The target was a stress-response A/B barrel domain-containing protein from Bacteroides reticulotermitis: MYRHIFNGVVKEGISEETIEARLDALQVLKTLPQAKSVTIGRNLQWYTPQEVLIVIADFKNKSDWEAFVTSAEHTALDEVASEVFDLEKSCGYQIEY

The starting binder was a 120-residue nanobody, numbered here straight along the chain rather than by an antibody scheme: QVQLVETGGGLVQAGGSLRLSCAASGNIDGINFYGWFRQAPGKQRELVAAIFSDGFTIYADSVKGRFTISRDNTKGSVYLQMNSLKPEDTAVYYCAAFDPENRYDGTVYWGRGTQVTVSS

A model of the two together, with the target as the first chain:
């Protein structure tokens, strides 16, 4: 199994309404059949006091991950990502487990 | 319990237009997005367009500038205006609704689909 983890660091000055709207928009990724699971959440800041929206998606193989990240859903979200996310501080990681 | 019924599909010549309608009924207060998806024979279901409760919209690259998703909150209706249709738009079109029962889990409801066929 492979796990993709995206940490979207929210820009300074983004309103609570906009953060919640972007969390809602990210839920469209749960419709993608290539992922075994998709979890989306807002960093609770129990440890690091940073506004981060987190996407965690699991895949059986790399080709399913490639189909997920090149999907119309993902591509459409990418085109507007910089409106809310600081892309220089945001990151994505993949692990095997 | 959400029910989705699509109408407006049919046969049209390339360059023509169609308007799809989706009537949503049941416990729709919690729905945070509606979408149109399509599936051509031998292909995976793909997003066409989605509209969120705050009016934010997303579109597949292949339909940008040609298709418009809209919503009538008073009627529980979602629409897809399809202009400049191409043979590659031929597919079964499905309405979908997402209910995030809590922010991290949720249910996608699907309609039965409506056939759109674009002849060359």
């Amino acid at each position: 199994m492979y796990r993709h983890i995206f940490n979207g660091v929210v820009k300074e000055g983004i309103s609570e309404e906009t953060i919640e709207a972007r969390l809602d928009a990210l839920q469209v990724l749960k419709t993608l059949p290539q992922a075994k699971s998709v979890t989306i959440g807002r960093n609770l800041q129990w440890y690091t006091p940073q506004e981060v929206l987190i996407v965690i998606a699991d895949f059986k193989n790399k080709s399913d991950w490639e189909a997920f990240v090149t999907s119309a859903e993902h591509t459409a979200l990418d085109e507007v990502a910089s409106e809310v996310f600081d892309l220089e501080k945001s990151c994505g990681y993949q692990i095997e487990y | 319990q959400v029910q989705l019924v699509e109408t407006g599909g049919g046969l049209v010549q390339a360059g023509g237009s169609l308007r799809l309608s989706c009537a949503a009924s049941g416990n729709i207060d919690g729905i945070n997005f509606y979408g149109w998806f399509r599936q051509a024979p031998g292909k995976q279901r793909e997003l066409v367009a989605a509209i969120f409760s705050d009016g934010f919209t997303i579109y597949a690259d292949s339909v940008k500038g040609r298709f418009t998703i809209s919503r009538d909150n008073t009627k529980g209706s979602v629409y897809l205006q399809m202009n400049s249709l191409k043979p590659e738009d031929t597919a079964v079109y499905y309405c979908a609704a997402f209910d995030p029962e809590n922010r991290y889990d949720g249910t996608v409801y699907w309609g039965r689909g409506t056939q759109v066929t674009v002849s060359s």

The starting design sat on a largely helical patch of the target. Binder F33 in CDR1 lay against target Q27, V28 and T31, and binder F98 in CDR3 against Q27 and K30. From CDR2, F52, D54, F56 and I58 covered target A21, D24, A25, V28, A76 and V80. The framework took part too, with F37 on target T31 and L47 on target A72 and E73.

All structures and binding outcomes here were computed, and none was measured in an experiment. Each round made one edit to the best design so far.

## Round 1: E101R

Binder E101, in CDR3, had no steady contact with the target. E101R reversed its charge and appeared, in the model, to leave binding unaffected. The arginine found no partner either, which probably explains why the charge mattered so little. The edit was not kept.

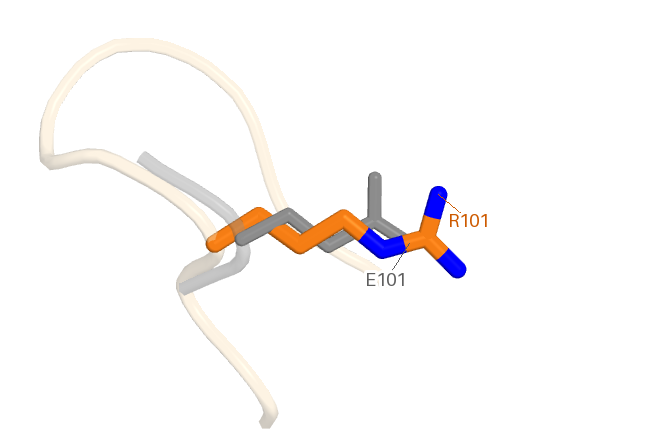
E101R with the old side chain in gray and the new one in orange; target residues, blue in these close-ups, were too distant to be drawn here. Throughout, dashed lines are the polar contacts of just the one model drawn; only those that persist from model to model count as bonds in the text.

## Round 2: P100R

The neighboring binder residue, P100, also lacked a steady contact. Versus the starting design, the P100R variant was predicted to be the stronger binder.

R100 formed a salt bridge with target D24, suggesting that a long, positive side chain here could reach an acid that proline could not use. Elsewhere, binder N32 and R45 gained hydrogen bonds to the backbone of target D24 and T31, and binder F52 moved from D24 to V28. An unfavorable approach between binder D61 and target E79 also disappeared. P100R was carried forward.

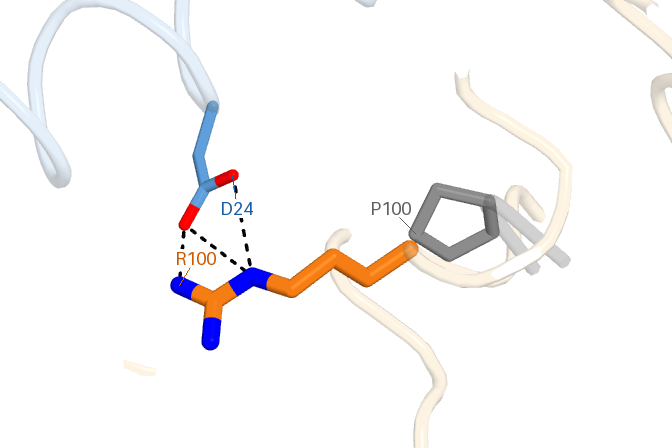
P100R beside target D24.

## Round 3: R100Y

R100Y put a neutral aromatic ring in place of the arginine paired with target D24. Predicted binding went down.

Y100 rested on target Q27, but the salt bridge was gone and the binder shifted. Binder N32 lost its hold on D24, and binder F33 left T31. With both proline and tyrosine trailing arginine, the positive charge was the likely advantage. R100 stayed.

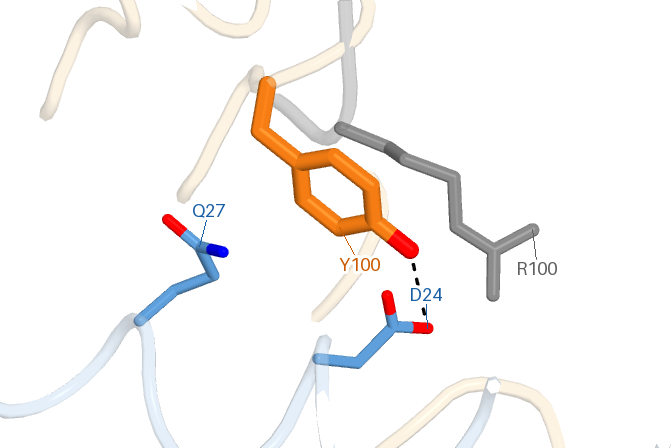
R100Y with target D24 and Q27.

## Round 4: Y104I

Binder Y104, in CDR3, only grazed target K30. When Y104I was modeled, binding appeared unchanged. Isoleucine brushed K30 just as lightly, while binder R103 gained a contact with target Q27. The ring had apparently contributed little, and the edit was not adopted.

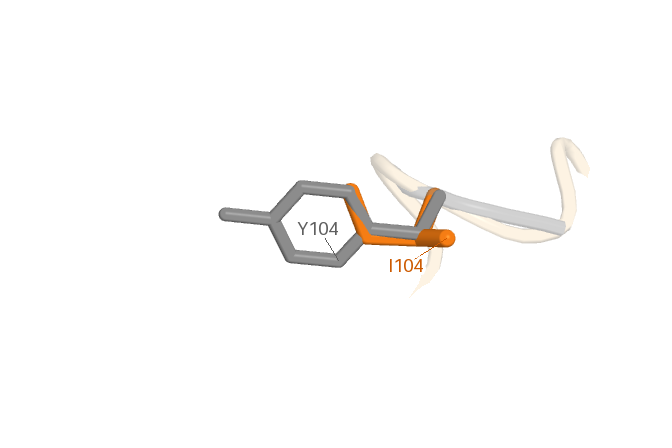
Y104I, with no target residue near enough to draw.

## Round 5: R103P

Binder R103, also in CDR3, formed salt bridges with target E20 and D24, lay against L23, and hydrogen-bonded to K30 through its own backbone. Against the best design so far, the R103P variant was probably the weaker binder in the prediction.

P103 merely skimmed target Q27. Proline has no charge, little reach and no backbone NH, so it was poorly equipped to take over from arginine. A salt bridge between binder K64 and target E79 evidently did not compensate. R103 was retained.

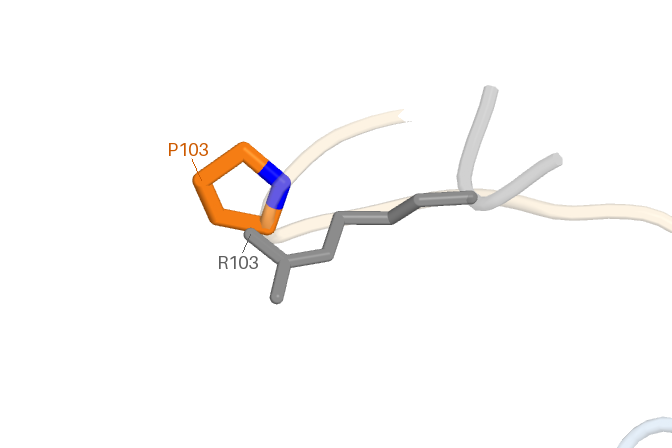
R103P, with the old binder laid onto the new pose and no target residue near enough to draw.

## Round 6: N32K

Binder N32, in CDR1, sat against target D24 and hydrogen-bonded to its backbone. With N32K, predicted binding stayed put.

Lysine still touched D24, but made neither that hydrogen bond nor a salt bridge. Binder R100 gained a salt bridge with target E20, while binder R103 lost its own with D24, so gains and losses may have roughly canceled. N32 remained.

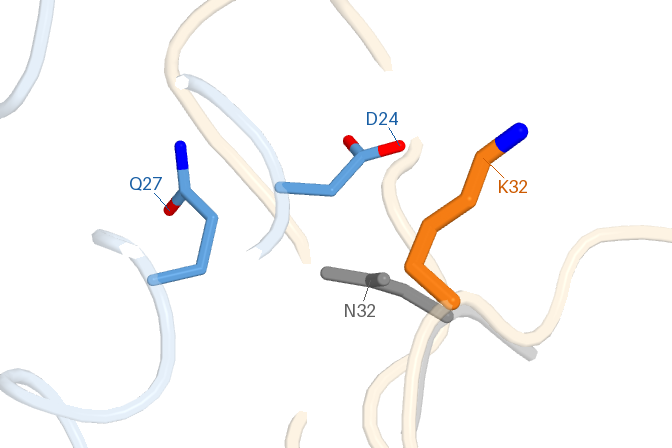
N32K with target D24 and Q27.

## Round 7: G106E

Binder G106, in CDR3, made only glancing contact with target K30. The modeled edit, G106E, appeared to enhance binding.

Glutamate reached a target strand, lying against S37 and V38 and hydrogen-bonding to the V38 backbone. The backbone of binder D105 also gained a hydrogen bond to target K30. An acidic side chain may suit this spot near the lysine, and any side chain makes the loop less flexible than glycine does, so the strand contacts need not be the whole explanation. G106E joined P100R in the best design so far.

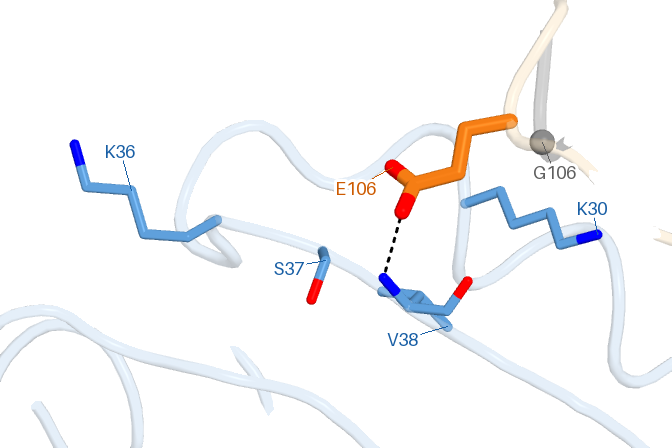
G106E with target K30, K36, S37 and V38.

## Round 8: F52Y

Binder F52, in CDR2, rested on target A25 and V28. F52Y added only a hydroxyl, and the variant was predicted to bind more weakly than the best design so far.

Y52 kept A25 but lost V28. Farther off, binder E106 lost its contact with target S37 and its hydrogen bond to V38. The hydroxyl probably kept the ring from settling on this nonpolar patch. F52 stayed.

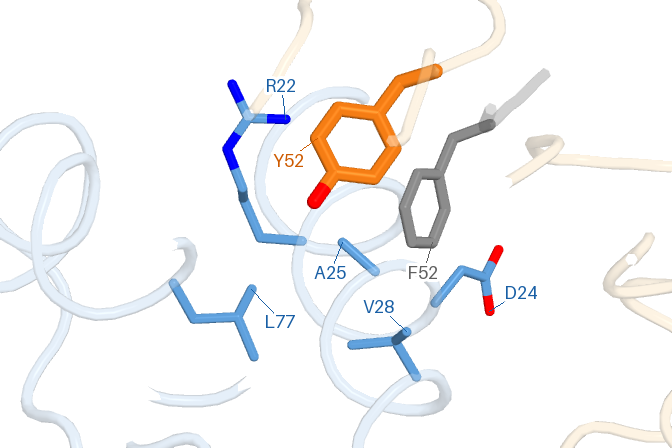
F52Y with target R22, D24, A25, V28 and L77.

## Round 9: F56W

Binder F56, another CDR2 aromatic, touched target A25 and V80. With F56W, predicted binding went up by a large margin.

Tryptophan held on to both and extended to A76 and L77, spanning nonpolar residues from separate helical stretches. Binder L47 also gained contact with target A72, and binder V108 with K30. The larger ring system probably covered a hydrophobic surface that phenylalanine had only partly used. F56W was carried forward alongside P100R and G106E.

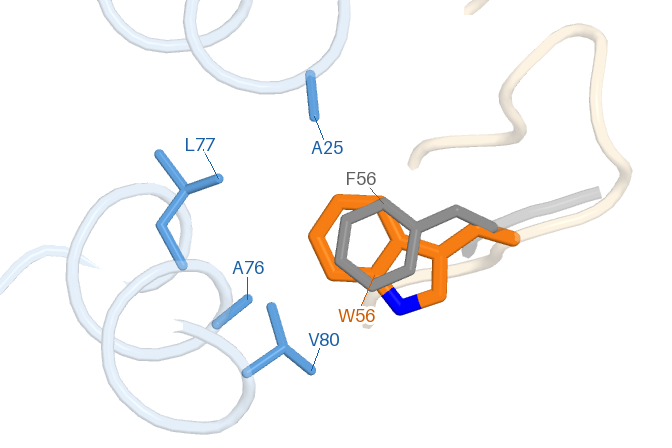
F56W with target A25, A76, L77 and V80.

## Round 10: N32R

N32R returned to the binder asparagine that touched target D24 and hydrogen-bonded to its backbone. In the model, it appeared to impair binding severely.

R32 made salt bridges with target E20 and D24, but the binder shifted. Binder F33 and R45 lost their contacts with target T31, and binder Q44 no longer lay against Q34. Since lysine had been tolerated in an earlier design, positive charge alone was an unlikely culprit. Arginine may have reached the acids at the expense of the overall fit. The edit was dropped.

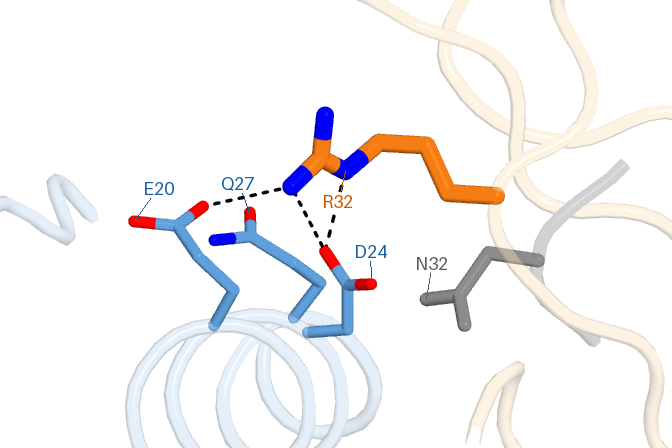
N32R with target E20, D24 and Q27.

## Round 11: F33N

Binder F33 lay across target Q27, V28 and T31. Versus the best design so far, the F33N variant was predicted to be a far weaker binder.

The pose changed, and N33 took over the contact and backbone hydrogen bond with target D24 that binder N32 had made. A small polar side chain presumably could not replace a broad ring on the helix surface. F33 was kept.

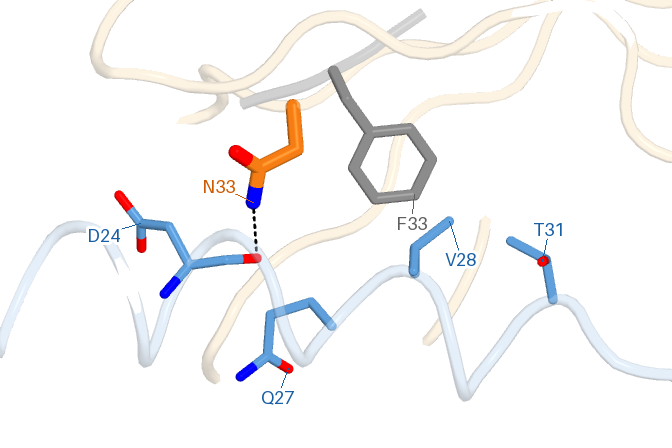
F33N with target D24, Q27, V28 and T31.

## Round 12: F52M

F52M swapped the ring on target A25 and V28 for a flexible, nonpolar chain. Predicted binding fell sharply.

Like tyrosine, methionine touched A25 but not V28. Binder N32 also lost its hydrogen bond to target D24, and binder F33 came away from T31. Being hydrophobic was apparently not enough without the shape of phenylalanine. The edit was discarded.

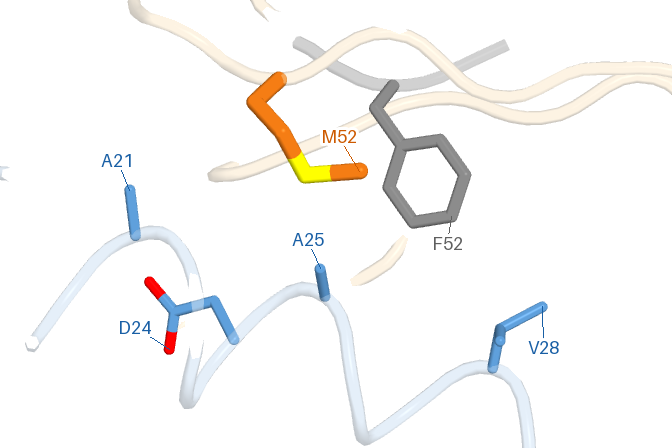
F52M with target A21, D24, A25 and V28.

## Round 13: W56L

Binder W56 spanned target A25, A76, L77 and V80. Modeling W56L suggested a large loss of binding.

Leucine reached only V80, and contacts from binder F33 to target T31 and from binder Q44 to Q34 were lost too. Together with the phenylalanine result, this suggested that the site rewards a large, flat side chain. W56 stayed.

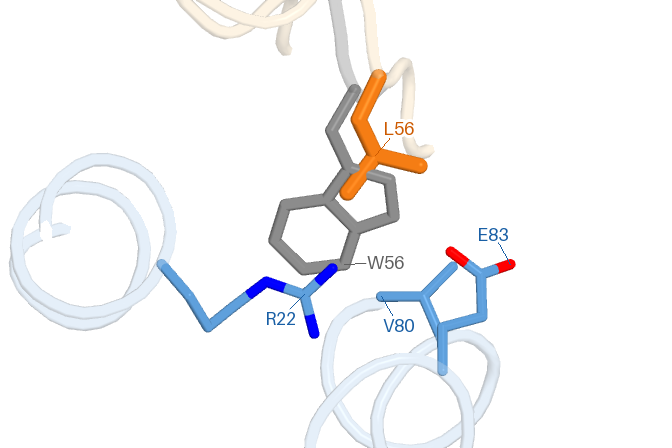
W56L with target R22, V80 and E83, the old binder laid onto the new pose.

## Round 14: R103P

R103P was tried again, now in a binder carrying E106 and W56, where R103 still engaged target E20, L23, D24 and K30. The variant was predicted to be much weaker than the best design so far.

P103 had no steady target contact, and binder D105 lost its backbone hydrogen bond to K30. Binder R100 picked up a salt bridge with E20, but this apparently could not replace what R103 had supplied. The edit was again set aside.

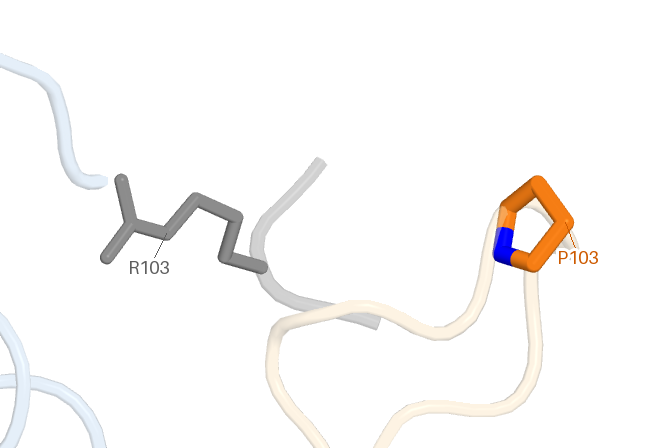
R103P, with the old binder laid onto the new pose and no target residue close enough to show.

## Round 15: N102Y

Binder N102, in CDR3, was only in faint contact with target K30. With N102Y, predicted binding dropped steeply.

Tyrosine lay against target Q27 and K30, and its backbone hydrogen-bonded to K30, so the local contacts did not explain the result. The cost may have come in the binder's framework, where Q44 lost its hold on target Q34 and R45 its hydrogen bond to T31. N102 was retained.

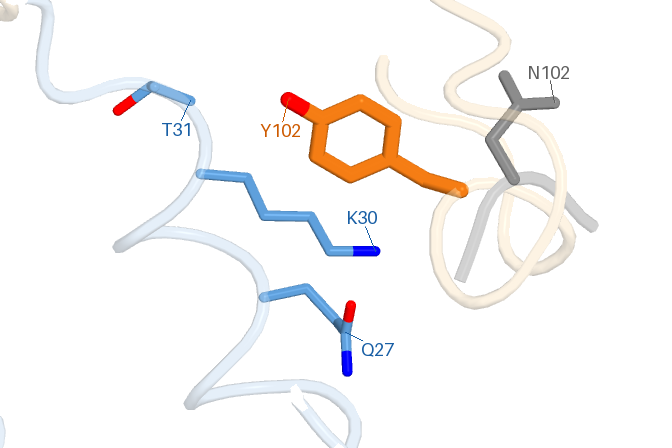
N102Y with target Q27, K30 and T31.

## Round 16: F52L

F52L put a branched, nonpolar side chain in place of the ring resting on target A25 and V28. In the model, this appeared to weaken binding greatly.

L52 touched A21 and A25 but missed V28, and binder D61 came close to the like charge of target E79. Tyrosine, methionine and leucine had all lost V28, suggesting that phenylalanine's advantage lay in covering it together with A25. F52 remained.

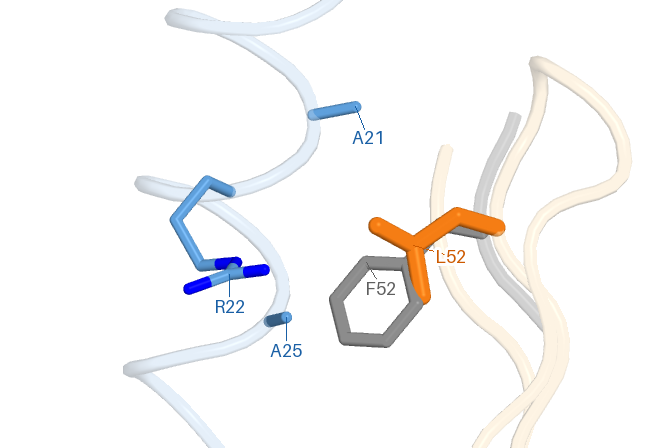
F52L with target A21, R22 and A25.

## Round 17: R103W

R103W exchanged the binder arginine contacting target E20, L23, D24 and K30 for a large, neutral side chain. Against the best design so far, it was predicted to be far the weaker binder.

Tryptophan kept the L23 contact and the backbone hydrogen bond to K30, and added Q27, but it could not form the salt bridges. This pointed to charge as a likely key to the position, consistent with the proline results. R103 stayed.

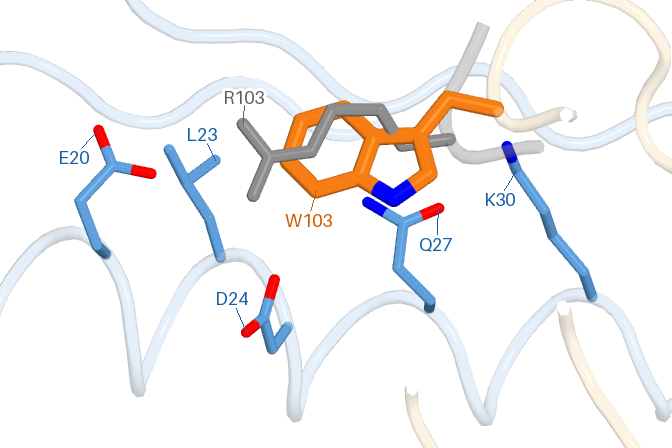
R103W with target E20, L23, D24, Q27 and K30.

## Round 18: E106D

Binder E106 lay against target S37 and V38 and hydrogen-bonded to the V38 backbone. E106D shortened it by a carbon, and predicted binding held steady.

Aspartate only brushed K30, S37 and V38, so close contact with the strand seemed dispensable. What the acids shared, a negative charge and a less flexible backbone than glycine, may have mattered more. E106 was kept.

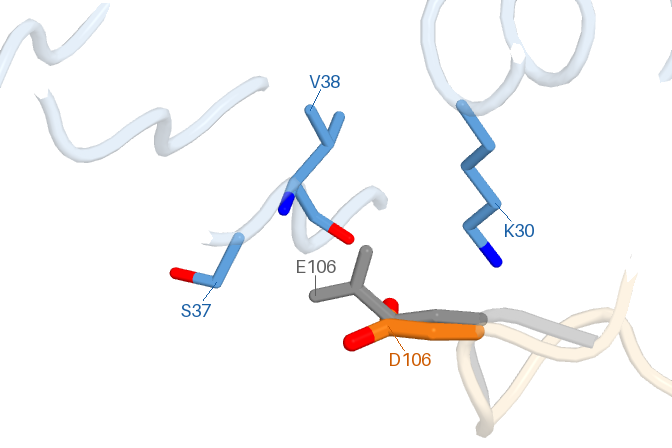
E106D with target K30, S37 and V38.

## Round 19: F98L

Binder F98, in CDR3, rested on target Q27 and K30. When F98L was modeled, binding appeared about the same.

Leucine kept both contacts, although binder V108 lost touch with target T31. A medium-sized nonpolar side chain seemed sufficient here. The edit was not carried forward.

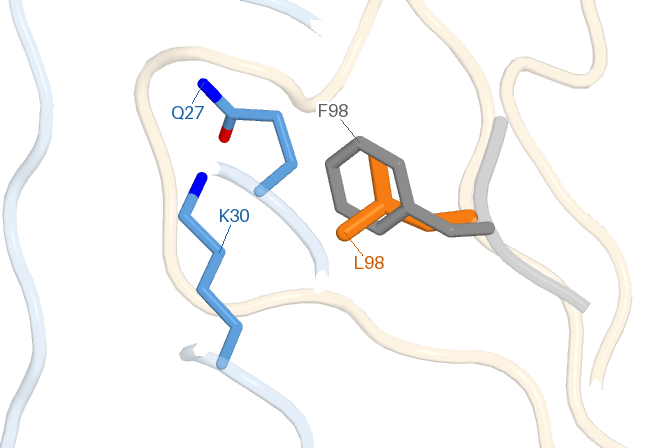
F98L with target Q27 and K30.

## The best design

The best design overall carried F56W/P100R/G106E. It had a confidently modeled interface and was predicted to bind far better than the start.

Its sequence was: QVQLVETGGGLVQAGGSLRLSCAASGNIDGINFYGWFRQAPGKQRELVAAIFSDGWTIYADSVKGRFTISRDNTKGSVYLQMNSLKPEDTAVYYCAAFDRENRYDETVYWGRGTQVTVSS

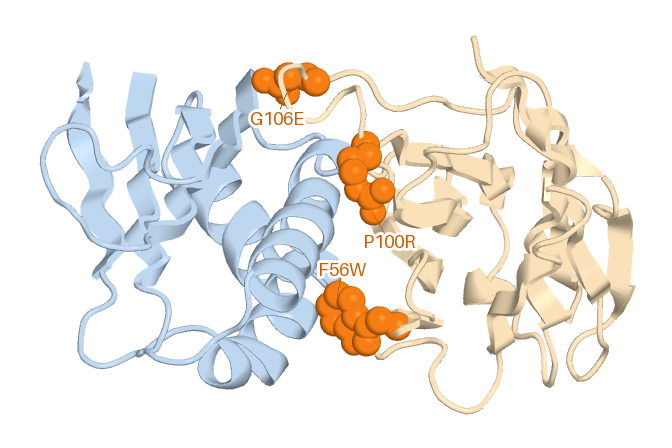
The whole final complex, with the target in pale blue, the binder in pale orange and the side chains that differ from the start as orange spheres.

## What this target wants

The predictions favored aromatic side chains on the target's helices: tryptophan at binder position 56 across A25, A76, L77 and V80, phenylalanine at 52 on A25 and V28, and phenylalanine at 33 on Q27, V28 and T31. Position 98 was less particular, accepting leucine.

They also favored arginine at binder position 100, facing target D24, and at 103, facing E20 and D24. At 106, near target K30 and the strand at S37 and V38, glutamate was preferred to glycine, and aspartate did about as well. The edits tried at 101 and 104, which had little or no target contact, made no clear difference.

The predictions argued against a smaller side chain at 56, asparagine at 33, tyrosine, methionine or leucine at 52, and neutral replacements for either arginine. They also disfavored arginine at 32 and tyrosine at 102, even though both made attractive local contacts. Each disturbed the framework contacts from binder Q44 and R45 to target Q34 and T31, which suggests that a new contact is worth having only if the rest of the interface stays seated.